The target is an HU family DNA-binding protein from Eubacteriales, one of the small proteins that help organize bacterial chromosomes. The site spans helices and strands, with a broad hydrophobic surface and several lysines and arginines.

The target sequence is MTKTELIKATAAKAEKTIKETGEIVTALQEVIMETLKAGEDVRVPGFGSLEVKDVAGRKGRNPLTGEDLMIKPHKTVRAKLAKAVKDAAR

The starting design, a 64-residue minibinder with two helices, is SEESESTTLEIAKAQATAFTVIIIAVELKKRGGLSKEVVRSVLKTAVEIIEEADKAAEEIEKEE

Predicted structure:
Amino acid sequence: MTKTELIKATAAKAEKTIKETGEIVTALQEVIMETLKAGEDVRVPGFGSLEVKDVAGRKGRNPLTGEDLMIKPHKTVRAKLAKAVKDAAR
Amino acid sequence: SEESESTTLEIAKAQATAFTVIIIAVELKKRGGLSKEVVRSVLKTAVEIIEEADKAAEEIEKEE
Repeated sequence: MTKTELIKATAAKAEKTIKETGEIVTALQEVIMETLKAGEDVRVPGFGSLEVKDVAGRKGRNPLTGEDLMIKPHKTVRAKLAKAVKDAAR
Repeated sequence: SEESESTTLEIAKAQATAFTVIIIAVELKKRGGLSKEVVRSVLKTAVEIIEEADKAAEEIEKEE
């Protein structure tokens, strides 16, 4: 089932238009993304969390060429899913 | 750095999308909007996406 199909089903259940529903779902995605870009975790009790981690810069080496590289400090996102979600997915 | 940032952004986008899908599917199940079988299928796919994205993020932490 695609995002579009989920939006249609959600609209039917909420008795709203597909357009109204799609705007809300898109806004939710954008808020989640903007929160992560700002370096803040997203925590939704009962569903899980997306956690921003800072990764320190370090010296590395290309194992094929032997060239030194500098890996700049950056951010990654790690996900933790609630047990209830994982159970429902089995 | 620009490539590393772009890859991290794509991982975060995939996680945000999959997380949104999980929230919607669970709520629809509670309200009878989707069958148990459809919900299970959707959640399985979304969980796999999140876990693959988390693995990719972990590898970036090690290599980049």

On the binder's first helix, F19 lies against target V44, F47, G48, L50 and L81, while I24 meets target L6 and V25. The second helix runs past target M1, A89, L81 and R78. Every structure and outcome here is computed, so better and worse describe predicted interfaces rather than measured affinities. Each design is made from the best one so far, called the parent sequence, and is compared with it.

Suppose L43->F is introduced into the binder. What happens to its binding? It is predicted to weaken. L43, on the second helix, rests against target A88 and A89, and with phenylalanine there the binder cannot be placed reliably. A rigid aromatic ring may be too bulky for such a close approach to the target's helix. The parent sequence keeps L43.

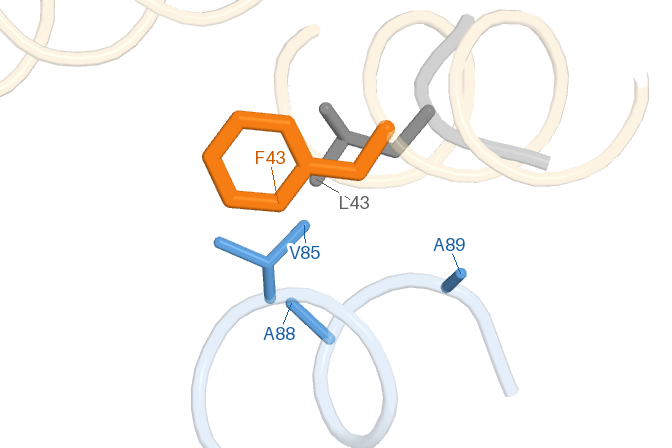
L43->F beside target V85, A88 and A89, with the old side chain gray, the new one orange and the target's residues blue. Each close-up shows one of several predicted models, with close polar atoms joined by dashes; the text follows the consensus of the predictions, so the two can differ.

Do L43->F, V47->R and I50->M together leave binding unchanged? No, predicted binding falls sharply. The original residues form a hydrophobic stripe along the second helix, covering target L81, A88 and A89. The design yields no trustworthy structure. Putting a charge into that stripe could be costly, but the arginine's effect cannot be separated from those of its companions. All three swaps are dropped.

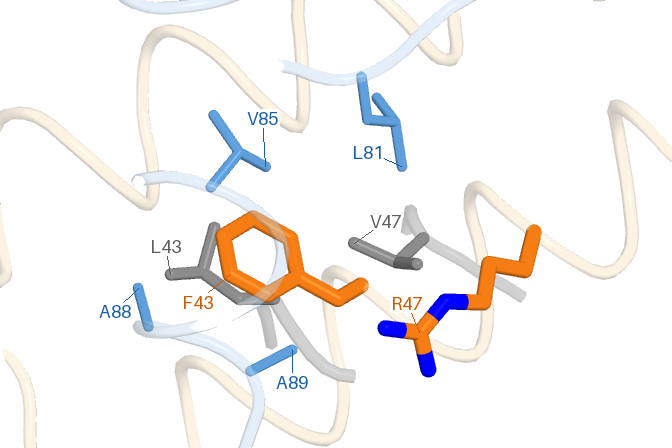
L43->F and V47->R with target L81, V85, A88 and A89.

Does the D54->N design bind the target less well than the parent sequence? No, it is predicted to bind better. D54, on the second helix, forms a salt bridge with target R78 and a hydrogen bond to the backbone of target A79. Asparagine gives up the salt bridge, keeps the hydrogen bond and lies against both residues. Other contacts shift too: binder A16 meets target M33 as binder L9 leaves it. A neutral amide may be easier than a carboxylate to shield from water against a strand. N54 joins the parent sequence.

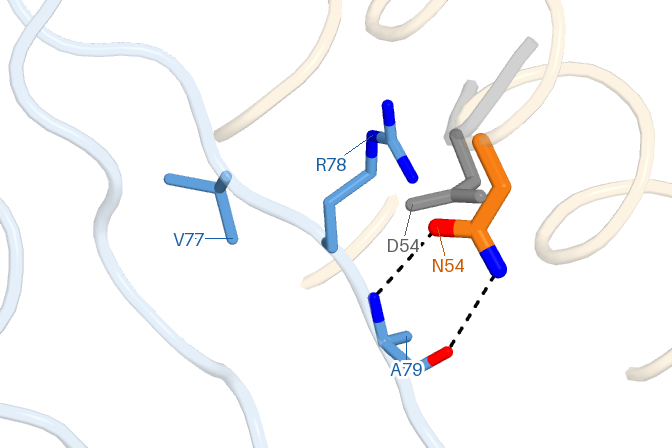
D54->N with target V77, R78 and A79.

Consider L28->A. Does it raise, lower or preserve binding? It lowers predicted binding greatly. Binder L28, late in the first helix, reaches target A9, T10 and K13, whereas alanine makes no lasting contact. Its neighbors also let go, with binder V21 leaving target L6 and binder R31 losing its hold on target K13. The leucine appears to anchor this end of the helix, and it stays.

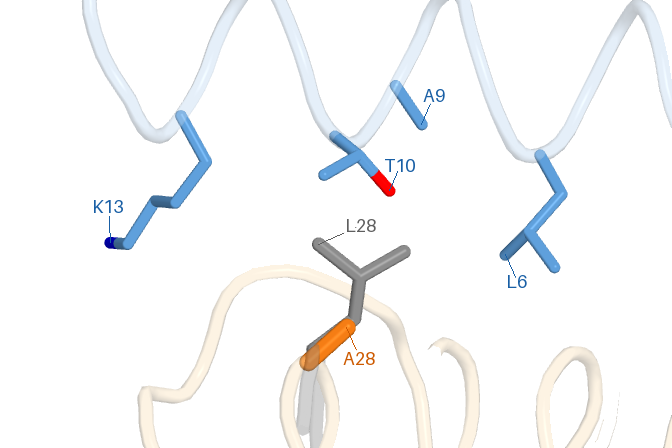
L28->A with target L6, A9, T10 and K13.

Following L28->I, I50->Y and E61->K, how does the binder compare with the parent sequence? It is expected to bind far worse. Beforehand, L28 meets target A9, T10 and K13, I50 meets target A79 and L81, and E61 bonds to target T76 and R78. Afterward, no dependable arrangement emerges. Isoleucine's different branching, tyrosine's bulk or repulsion between lysine and target R78 could each contribute. None is carried forward.

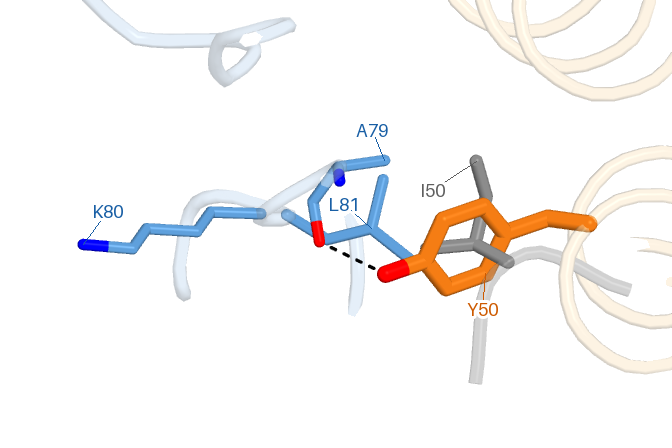
I50->Y with target A79, K80 and L81.

Is a design with S1->W, T8->S and Q15->W predicted to improve on the parent sequence? No, it is a large step backward. S1, at the binder's tip, only grazes target I71 and K72. On the first helix, T8 touches target T76, and Q15 hydrogen-bonds to the backbone of target V77. Replacing that slender amide with tryptophan might disrupt the bond, but the new complex is too uncertain to show this, and no single swap can be blamed. The parent sequence stands.

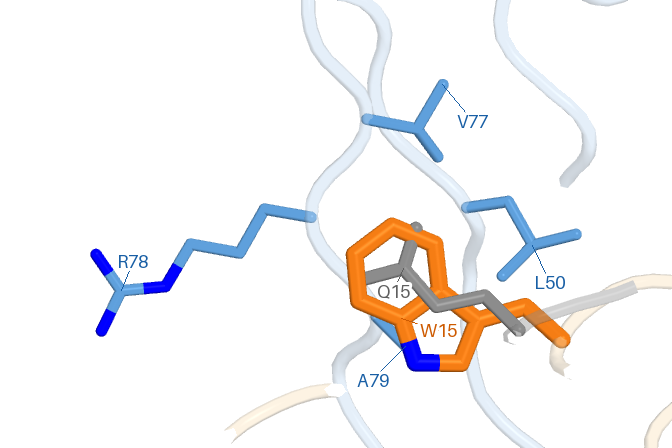
Q15->W with target L50, V77, R78 and A79.

Suppose the binder receives E58->Q. What happens to its binding? The prediction is little change at all. E58, on the second helix, leans on target R78, and glutamine only brushes it. That contact and its negative charge seem to contribute little here. The parent sequence retains E58.

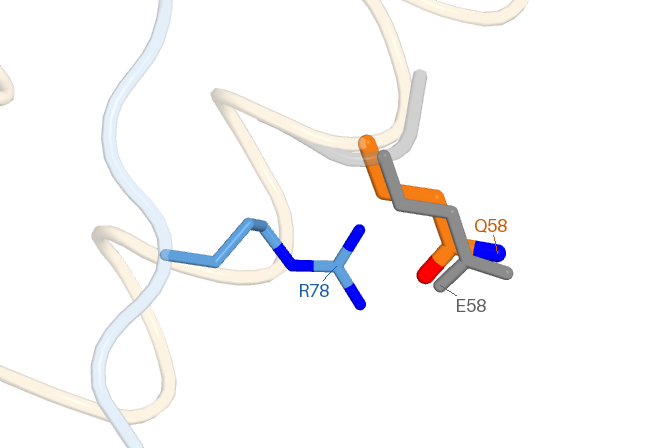
E58->Q with target R78.

Does T8->R leave binding unchanged? No, predicted binding goes up substantially. Threonine, early in the first helix, touches target T76, while the longer arginine lies against target H74 and hydrogen-bonds to it. Binder E61 now engages that histidine too, and binder E64 reaches target I71, although some packing with target V77 and R78 is lost. Arginine may help gather both ends of the binder against this part of the target. R8 enters the parent sequence.

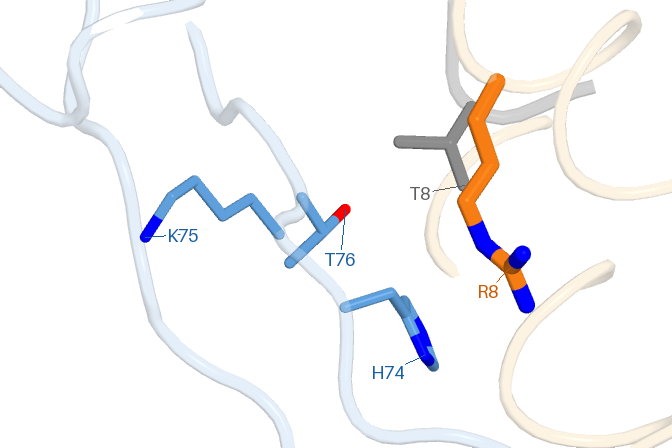
T8->R with target H74, K75 and T76.

Does the G32->Y design bind less well than the parent sequence? Yes, it is modelled as binding less well. G32, in the loop between the binder's helices, scarcely reaches target K13. Tyrosine does settle against that lysine, but binder F19, T20 and L28 lose their contacts with target F47, Q29 and A9, respectively. Glycine's flexibility perhaps allows a turn that keeps the first helix seated. G32 is kept.

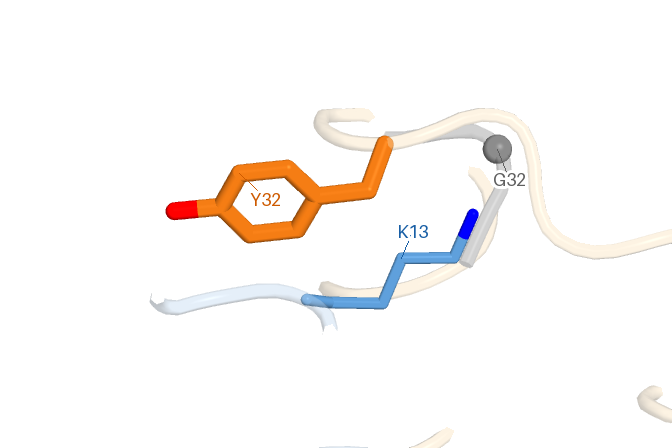
G32->Y with target K13.

Consider E27->A. Does it raise, lower or preserve binding? It roughly preserves predicted binding. E27, on the first helix, only skims target F47, and alanine has no persistent partner. A carboxylate at the edge of an aromatic ring presumably offers little to lose. The parent sequence is unchanged.

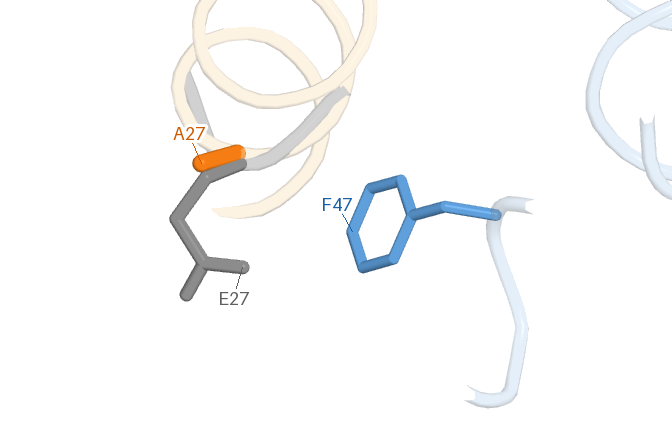
E27->A with target F47.

Following V26->F, L34->I and N54->R, how does the binder compare with the parent sequence? Its computed binding is much worse. V26 on the first helix meets target F47, L34 in the loop meets target M1, and N54 bonds to the backbone of target A79. The altered binder finds no convincing placement. Phenylalanine could crowd target F47, and arginine could be repelled by target R78, but the three effects are entangled. The swaps are set aside.

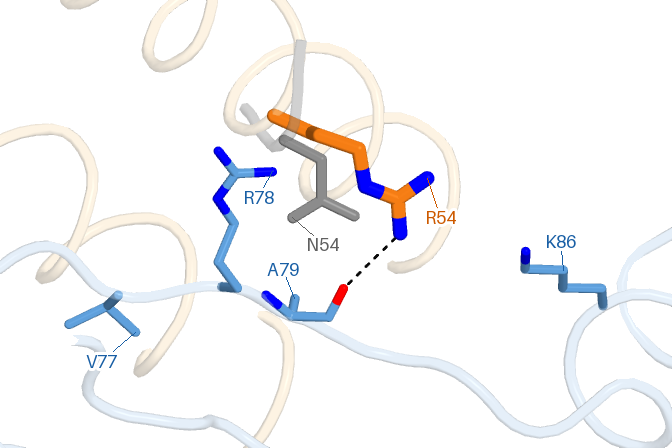
N54->R with target V77, R78, A79 and K86.

Is V21->I predicted to be an improvement on the parent sequence? No, the two are roughly equal. Valine and isoleucine both rest on target L6 from the middle of the first helix. Both are branched and hydrophobic, and the added carbon finds no new partner, which may explain the tie. V21 remains.

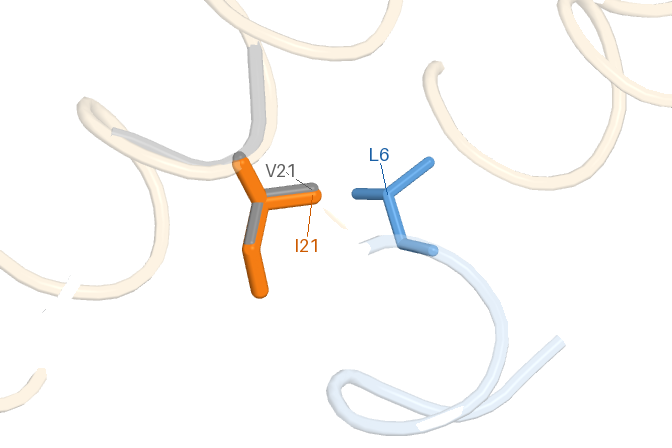
V21->I with target L6.

Suppose A12->M is introduced. What happens to binding? It is expected to stay about the same. A12, on the first helix, touches target M33. Methionine keeps that contact and extends to target L36 and V77, while binder N54 regains target R78. There seems to be room for a flexible hydrophobic chain, but the contacts do not explain why filling it brings no gain. The parent sequence keeps alanine.

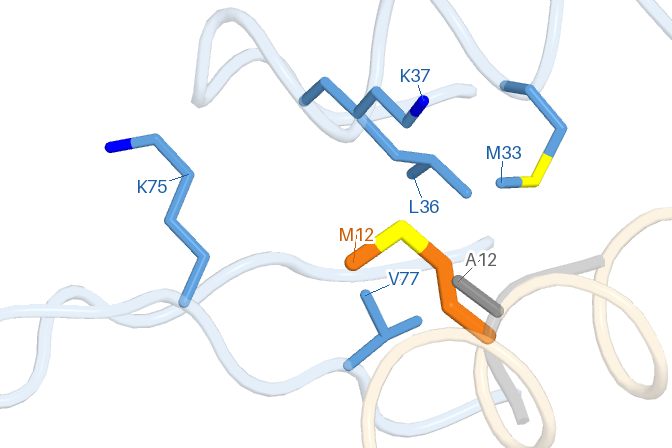
A12->M with target M33, L36, K37, K75 and V77.

Does E61->Q leave binding unchanged? No, modelled binding goes down. E61, near the end of the second helix, hydrogen-bonds to target H74. Glutamine instead lies against target V55 and makes a backbone hydrogen bond with target R58. Farther away, binder A12 loses target M33, and binder T20 loses target L28. The negative charge may help hold the arrangement around target H74, where binder R8 also sits. E61 stays.

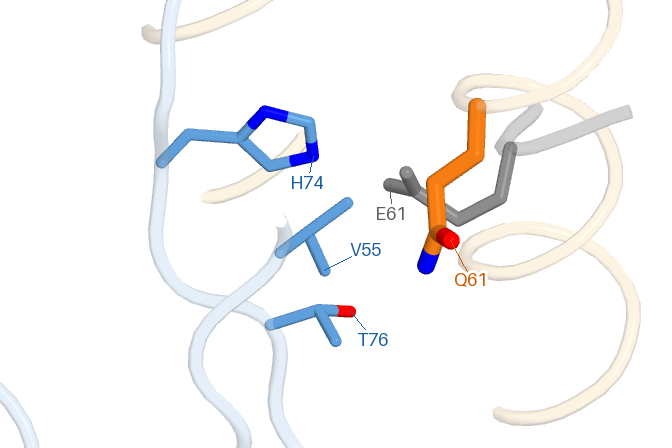
E61->Q with target V55, H74 and T76.

Does the R8->E design bind less well than the parent sequence? Yes, far less well by prediction. Glutamate still touches and hydrogen-bonds to target H74, so its own contacts do not explain the drop. Binder E61, however, abandons that histidine for target T76 and R78. One reading is that arginine supports E61 beside the histidine, while a second negative charge drives it away. R8 is retained.

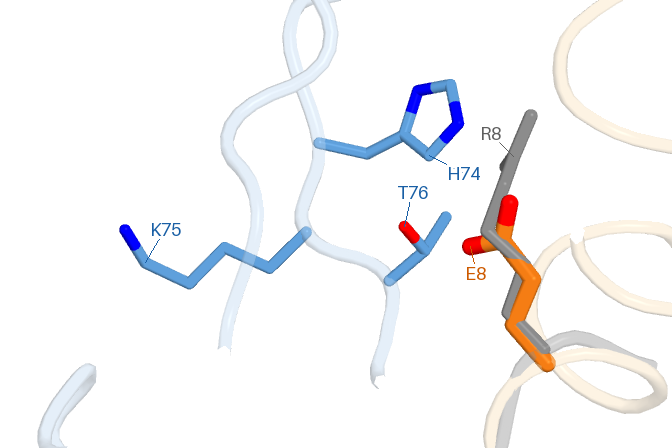
R8->E with target H74, K75 and T76.

Consider E10->K, V26->I and E64->Q together. Do they raise, lower or preserve binding? They raise predicted binding. Position 10, on the first helix, has no consistent target contact with either side chain. I26 keeps valine's contact with target F47 and adds target V85. At the binder's tail, Q64 keeps a backbone hydrogen bond with target R58 but leaves target I71. Binder A16 and T20 also lose target I32 and L28, respectively. Fuller hydrophobic packing by isoleucine is a plausible cause, though the charge changes could matter as well. All three swaps pass into the parent sequence.

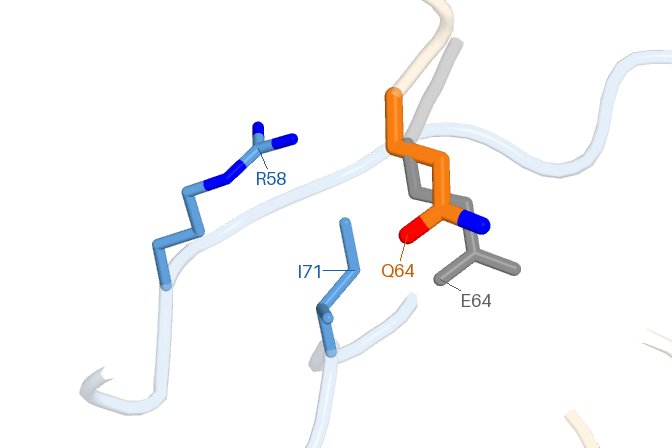
E64->Q with target R58 and I71.

Following I24->H, how does the binder compare with the parent sequence? It is predicted to bind worse. Both side chains reach target L6 and V25 from the first helix. Elsewhere, binder V38 loses target M1, while binder A16 and T20 recover target I32 and L28. These mixed changes give no clear explanation, but a polar imidazole probably suits two aliphatic partners less well than isoleucine does. I24 is kept.

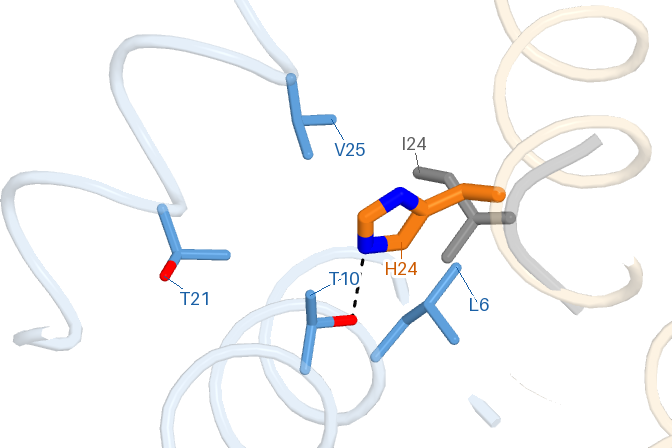
I24->H with target L6, T10, T21 and V25.

Is V21->I predicted to be an improvement now that the parent sequence carries K10, I26 and Q64? No, it is again roughly equal. Either residue touches only target L6, suggesting that valine already supplies what this spot needs. The swap is not adopted.

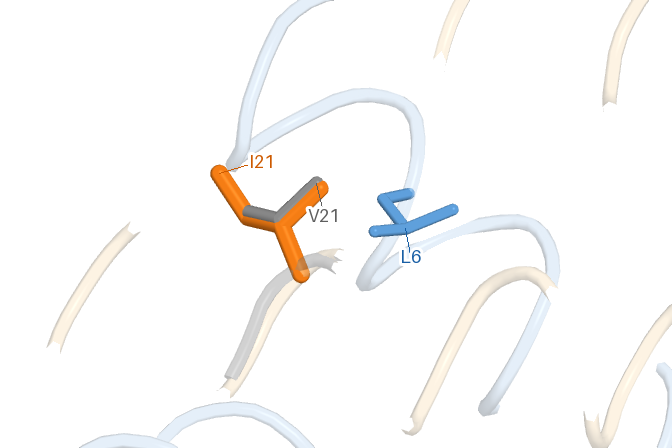
V21->I beside target L6.

The best design overall carries T8->R, E10->K, V26->I, D54->N and E64->Q. It is predicted to bind far better than the starting design, and its interface is modelled with confidence.

Its sequence is SEESESTRLKIAKAQATAFTVIIIAIELKKRGGLSKEVVRSVLKTAVEIIEEANKAAEEIEKEQ

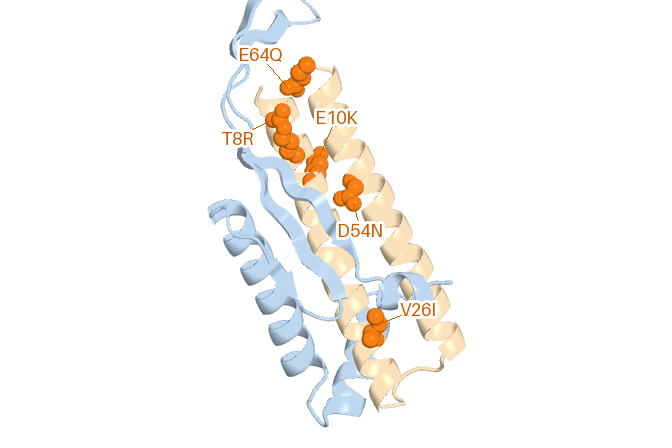
The whole final complex, with the target pale blue, the binder pale orange and the side chains that differ from the start as orange spheres.

What, then, does this target want from a binder? The predictions favor a hydrophobic face on the first helix, with F19, I22, I23 and I26 covering the patch around target F47, L81 and V85. They favor an aliphatic residue at binder position 24 and a leucine at 28 that reaches target A9, T10 and K13. On the second helix, L43, V47 and I50 continue the nonpolar surface.

Along the target's strands, the favored contacts are polar. The amides of binder Q15 and N54 bond to the backbone of target V77 and A79, and a positive R8 and a negative E61 meet at target H74. Binder positions 12, 21, 27 and 58 tolerate the swaps tried.

The predictions argue against phenylalanine at binder position 43, tyrosine for the loop glycine at 32, histidine at 24, alanine at 28, glutamate at 8 and glutamine at 61. Combinations that bring bulky or positive residues to positions 15, 26, 47, 50 or 54 also fare badly, though the individual causes remain unresolved. Throughout, an added contact is no guarantee of better predicted binding, so judge each swap also by what happens to the rest of the interface.